Minibinder design against a Sulfolobales HAD family hydrolase

A helical phenylalanine, flanked in sequence by an arginine and a tyrosine, is the landmark of this site on a HAD family hydrolase from Sulfolobales (possibly one domain of the protein). All structures and effects on binding described here, however believable, were computed and not measured.

Target sequence: MKYAVWIDGVILKIDLTDILYNIYKGTPITDIPITTETFEDWKELLNIRDEIYLLSPYDEKTTKEIVNKLELNFPFISNNGKTKPSKAPYEELFRRTNWDPLNVITIGSSPLDLLSARFYDSRIKVVCIERFRDCSRYSPYLISKDMSSLINSLRRLRKI

Starting 87-residue minibinder: MKKIKNYEDFKAFESKLEDAFGNNPKKLVKVFEEFVSESDDDDDEARGATFDIQQLFKEIIAFMEEMGDDDGDEIAKEFEKIMKKAR

The predicted pose of the binder on its target:
Amino acid sequence: MKYAVWIDGVILKIDLTDILYNIYKGTPITDIPITTETFEDWKELLNIRDEIYLLSPYDEKTTKEIVNKLELNFPFISNNGKTKPSKAPYEELFRRTNWDPLNVITIGSSPLDLLSARFYDSRIKVVCIERFRDCSRYSPYLISKDMSSLINSLRRLRKI
Amino acid sequence: MKKIKNYEDFKAFESKLEDAFGNNPKKLVKVFEEFVSESDDDDDEARGATFDIQQLFKEIIAFMEEMGDDDGDEIAKEFEKIMKKAR
């Protein structure tokens, strides 16, 4: 399997859903809140030995600073004008990687993450970590309460 | 428009849903009506694609309701009318 992982709401302790949806609808918001505070279990992600690509709602400069501070040694897609729920992050991901969407698991925490993936290709397996929001109404491939539970579930499904 | 029979047809429709959602959410109903009218219920691939598109549309509605988007209630009502007629 190949893994596309949103940094916000999965690694970073921040819910950008309201702000990013308002930007997507055309509200003139220029300041997206930034944090480097992480969930305590975020490092459980490193138990995934398969390829990981990060997805970021932030521009390249900001994303690079965050990734460097957290010592994340993964490639990333940054916001180049459009981000979730637009399909643009996944268009860029698949263009760079040439991955097969049927072999991709994407990990997010927001309805924007799920919609973004599904607007690109609804066959992508969308995993939701309920950090901030109830995921059940969006029928993701897998729902987990935290990263440890997510990793355990992926092992049981033989995805990792 | 041709019946949806393969991944290319299905992906084109996902793009139409995104475009409507991003530019004018009230167009979502029209896009979905088009999808239902062009679906081939006798094809296993088309039945799978129909289910996936219905789920995507429900997810859009659920998201608009969660965000308090005024268009969501109207779109949900129209979706139910379409589903009642599409038997």

That phenylalanine, the target's F119, lay against binder helices 1 and 3. Each mutant was made from and compared with the parent sequence, the best design up to that point.

Mutant 1. E18D, in helix 1, was predicted to be helpful and became the parent sequence. The glutamate had hydrogen-bonded to the target's S86 and K87 backbone while touching F119. Aspartate kept the K87 bond, stayed against S86 and F119, and added hydrogen bonds to the target's Y24. Binder E14 and L17 also reached F119, suggesting that the shorter acid let the helix settle closer.

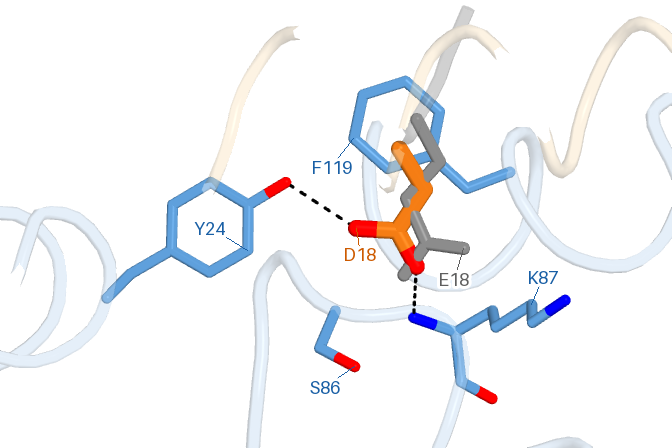
E18D near target Y24, S86, K87 and F119, with the old side chain gray, the new one orange and target residues blue. The close-ups each come from a single predicted structure, whose polar contacts are dashed; the text goes by what most predictions agree on, which may be fewer bonds.

Mutant 2. Y7Q+P25Y was predicted to be harmful and was dropped. In helix 1, Y7 had hydrogen-bonded to the target's D121 and rested against D121 and R123; glutamine retained only R123. Position 25, in helix 2, made no lasting contact either way. Losing the ring was the likelier cause, though replacing proline could have affected the fold.

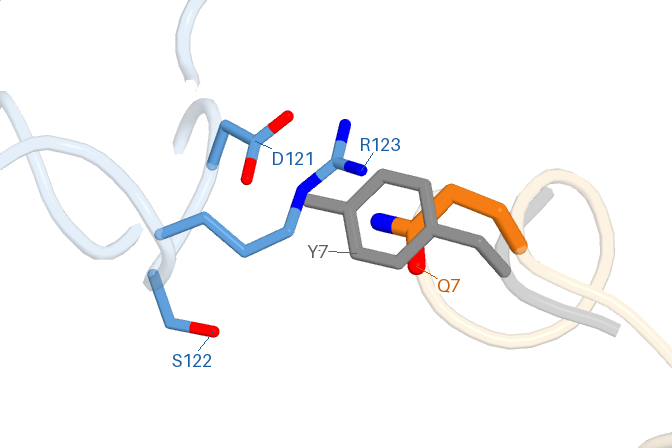
Y7Q beside target D121, S122 and R123.

Mutant 3. The prediction for A62S+M67R, both in helix 3, was harmful, so the parent sequence stayed. Serine only grazed the target's R137, which alanine had contacted. Arginine formed a salt bridge with target D18 but gave up methionine's contact with T17. Binder E65 and E66 also lost their bridges to target R137 and R133, which may have outweighed the new one.

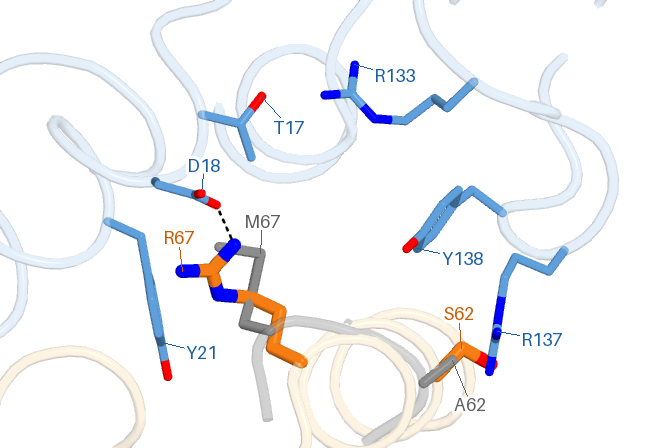
M67R and A62S with target T17, D18, Y21, R133, R137 and Y138.

Mutant 4. F63Y, in helix 3, was predicted to be harmful and was not kept. Both rings occupied the pocket formed by the target's T17, Y21, P111, L112, L115 and Y138. The added hydroxyl found no hydrogen-bond partner, probably a costly burial in such nonpolar surroundings. Binder D69 also lost its salt bridge to target K25.

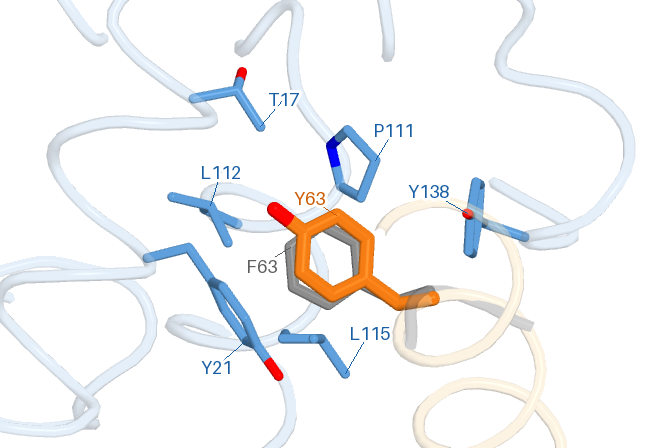
F63Y among target T17, Y21, P111, L112, L115 and Y138.

Mutant 5. Q55T+E59Q, in helix 3, came out as harmless in the prediction, leaving the parent sequence unchanged. Threonine lost a marginal contact with the target's S139. Glutamine at 59 replaced a salt bridge to target R118 with hydrogen bonds to R118 and the Y138 backbone, apparently an even trade.

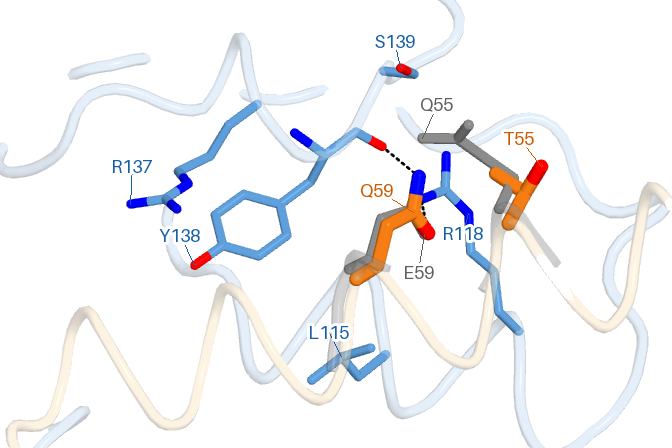
E59Q and Q55T near target R118, Y138 and S139.

Mutant 6. E14L, in helix 1, was predicted to be helpful and was carried forward. The glutamate had hydrogen-bonded to the target's S122 but sat close to the like charge of D121. Leucine lay against F119 and D121, while binder Y7 picked up a bond to S122. Relieving repulsion while keeping a nonpolar surface against F119 plausibly explained the gain.

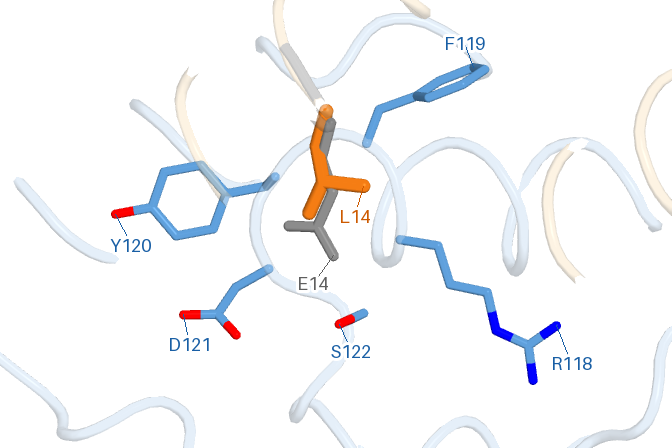
E14L beside target F119, D121 and S122.

Mutant 7. F21Y+E66D was set aside, having been predicted to be harmful. In helix 1, the new tyrosine kept phenylalanine's contacts with the target's Y21, Y24 and F119 and added a hydrogen bond to target Y21. In helix 3, aspartate still bonded to target Y138 but bridged to R137 instead of R133. Binder L14 lost touch with target D121. These changes did not clearly explain the decline.

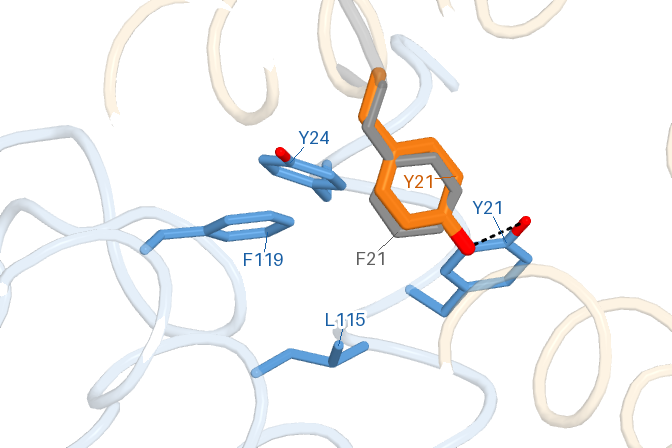
F21Y with target Y21, Y24, L115 and F119.

Mutant 8. F21I+G22S, in helix 1, was predicted to be very harmful and was discarded. Isoleucine touched the target's Y24 and F119 but no longer reached its Y21. Serine leaned on Y24 without glycine's backbone hydrogen bond. Binder L56 also lost contact with F119. A branched side chain may have filled this aromatic cluster poorly, although the two mutations were not separated.

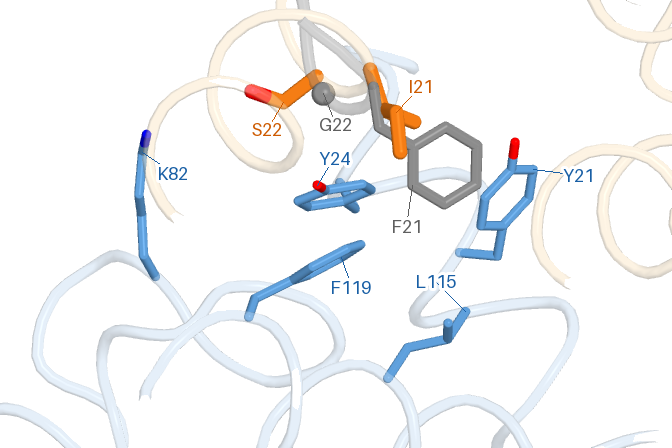
F21I and G22S near target Y21, Y24, L115 and F119.

Mutant 9. For L14M, in helix 1, the predicted effect was harmful, and leucine stayed. Methionine still touched the target's F119 but exchanged D121 for S122. Since both side chains are nonpolar, leucine's compact, less flexible shape probably mattered.

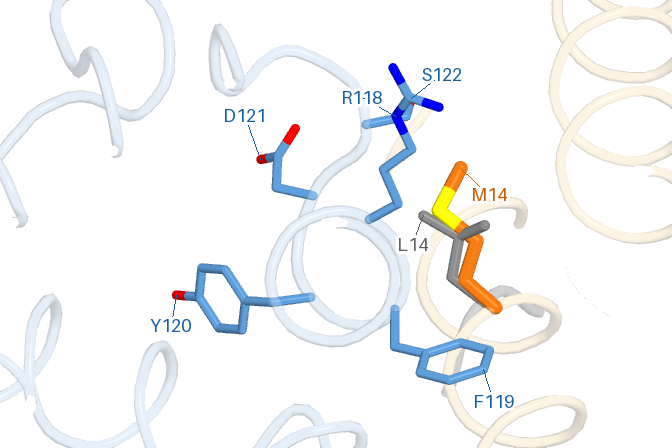
L14M beside target F119, D121 and S122.

Mutant 10. D18K+M67E was predicted to be severely harmful and was rejected. No reliable complex could be modelled, so the new contacts were unknown. Lysine replaced the helix 1 aspartate that bonded to the target's Y24 and K87, and might have repelled K87. Glutamate put an acid in helix 3 where methionine had touched target T17, D18 and Y21. Either could have been responsible.

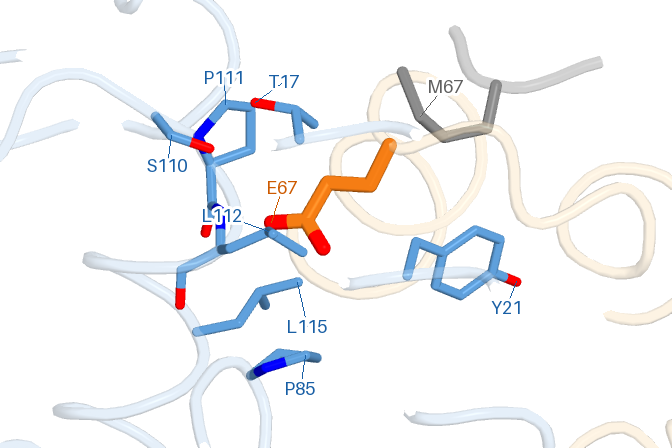
M67E, laid onto the earlier design's pose, near target T17, Y21, P111 and L112.

Mutant 11. I82V, in helix 4, was predicted to be harmless but was not adopted. Neither side chain made steady contact with the target, and the fold seemed to tolerate one less methyl group.

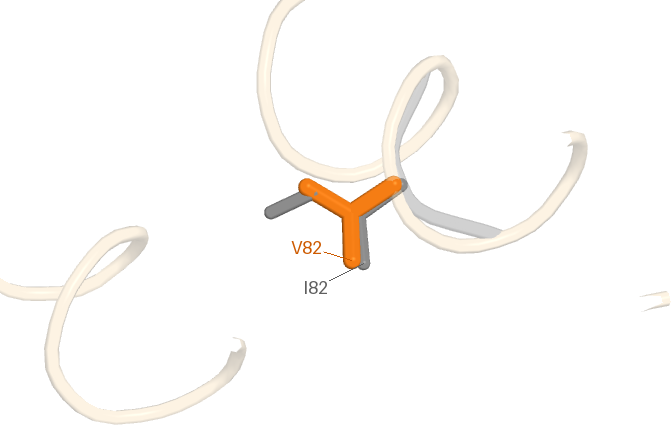
I82V, with no target residue close enough to be drawn.

Mutant 12. The pair S15K+A62H was predicted to be strongly harmful and went no further. In helix 1, serine's hydrogen bond to the target's K87 gave way to a lysine near that same positive charge. In helix 3, histidine contacted target R137 and Y138 and hydrogen-bonded to R137, but binder E65 lost its bridge there. Repulsion from K87 was a plausible cause, though not an isolated one.

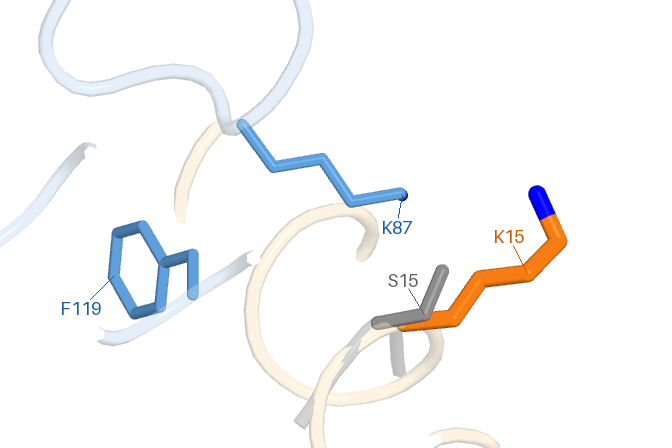
S15K beside target K87 and F119.

Mutant 13. D42E was harmless by prediction, and the parent sequence was retained. This loop position had no persistent target contact with either acid.

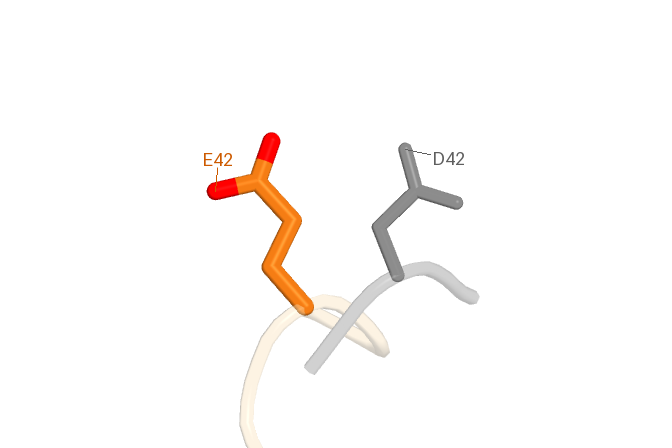
D42E, with no target residue near enough to show.

Mutant 14. K11R, in helix 1, was predicted to be harmless and was not taken up. Lysine had simply rested against the target's D121, whereas arginine added a salt bridge to it and hydrogen bonds to Y120. These brought no evident gain, perhaps because water competed for them.

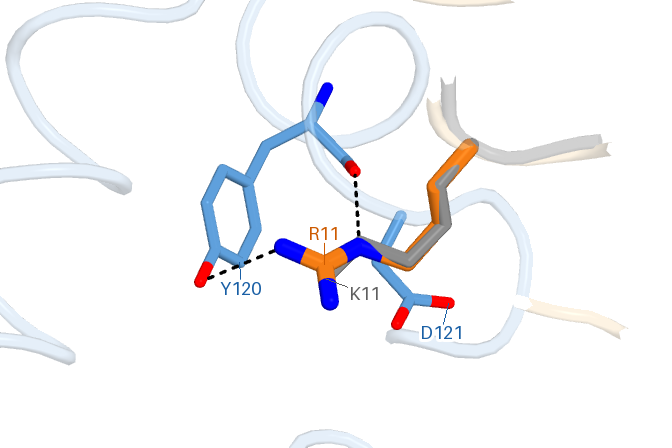
K11R with target Y120 and D121.

Mutant 15. Q55N+A62I, in helix 3, was predicted to be helpful and gave a new parent sequence. Asparagine lost the hydrogen bond that Q55 had by then made to the target's S139. Isoleucine sat against target R137 and Y138, which alanine had only brushed, and binder E66 moved its salt bridge from R133 to R137. Better filling at 62 was the likelier benefit, but neither mutation was tested alone.

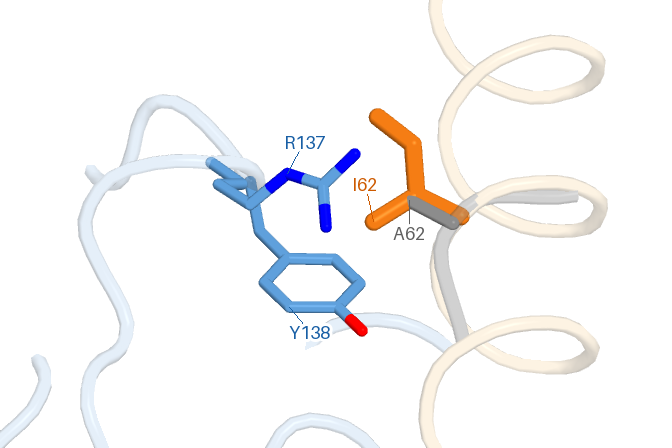
A62I beside target R137 and Y138.

Mutant 16. G22Q+E59Q was predicted to be harmless, and the parent sequence stood. Glutamine at 22, in helix 1, kept the backbone bond to the target's Y24 and added bonds to Y24 and K82. Glutamine at 59 again traded the salt bridge to target R118 for hydrogen bonds. Binder D69 lost its bridge to target K25, so gains and losses may have cancelled.

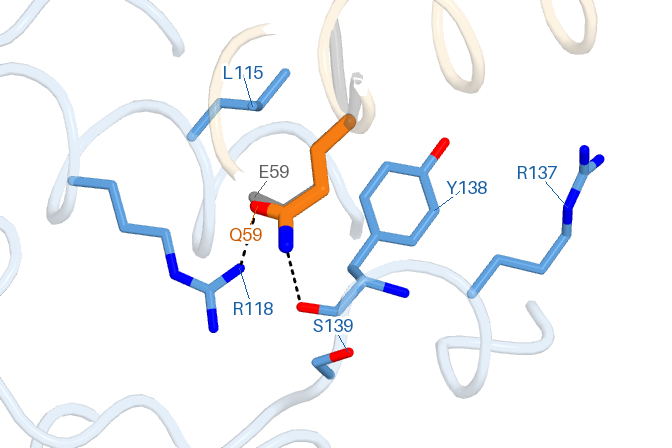
E59Q near target R118, Y138 and S139.

The best design was mutant 15, carrying E14L+E18D+Q55N+A62I. It was predicted to be far better than the start, with a confidently modelled interface.

Final sequence: MKKIKNYEDFKAFLSKLDDAFGNNPKKLVKVFEEFVSESDDDDDEARGATFDIQNLFKEIIIFMEEMGDDDGDEIAKEFEKIMKKAR

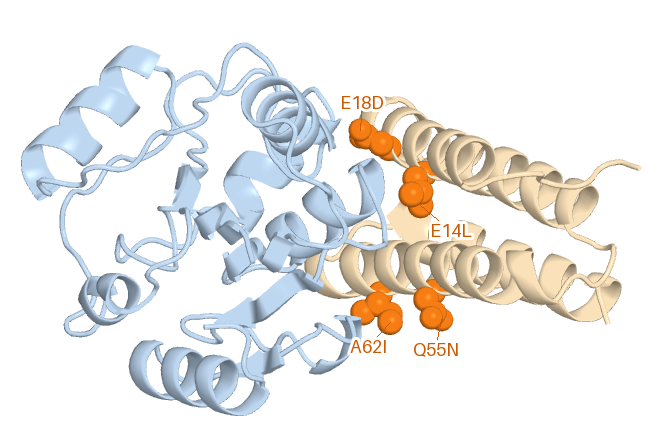
The final complex, with the target pale blue, the binder pale orange and side chains that differ from the start as orange spheres.

The predictions favored a nonpolar center: binder L14, L17, F21, L56 and I60 around the target's F119, and F63 in the pocket lined by target P111, L112 and L115. Around it, they favored a short acid at 18 facing target Y24 and K87 and, less certainly, isoleucine at 62 against target R137 and Y138. Binder Y7, S15, F21 and M67 seemed worth keeping, although each was changed only in a pair. Position 59 accepted acid or amide, and extra polar contacts from 11 or 22 brought no clear gain. The predictions argued against glutamate or methionine at 14, a hydroxyl on the ring at 63 and, on paired evidence, lysine near the target's K87 or a charge at 67.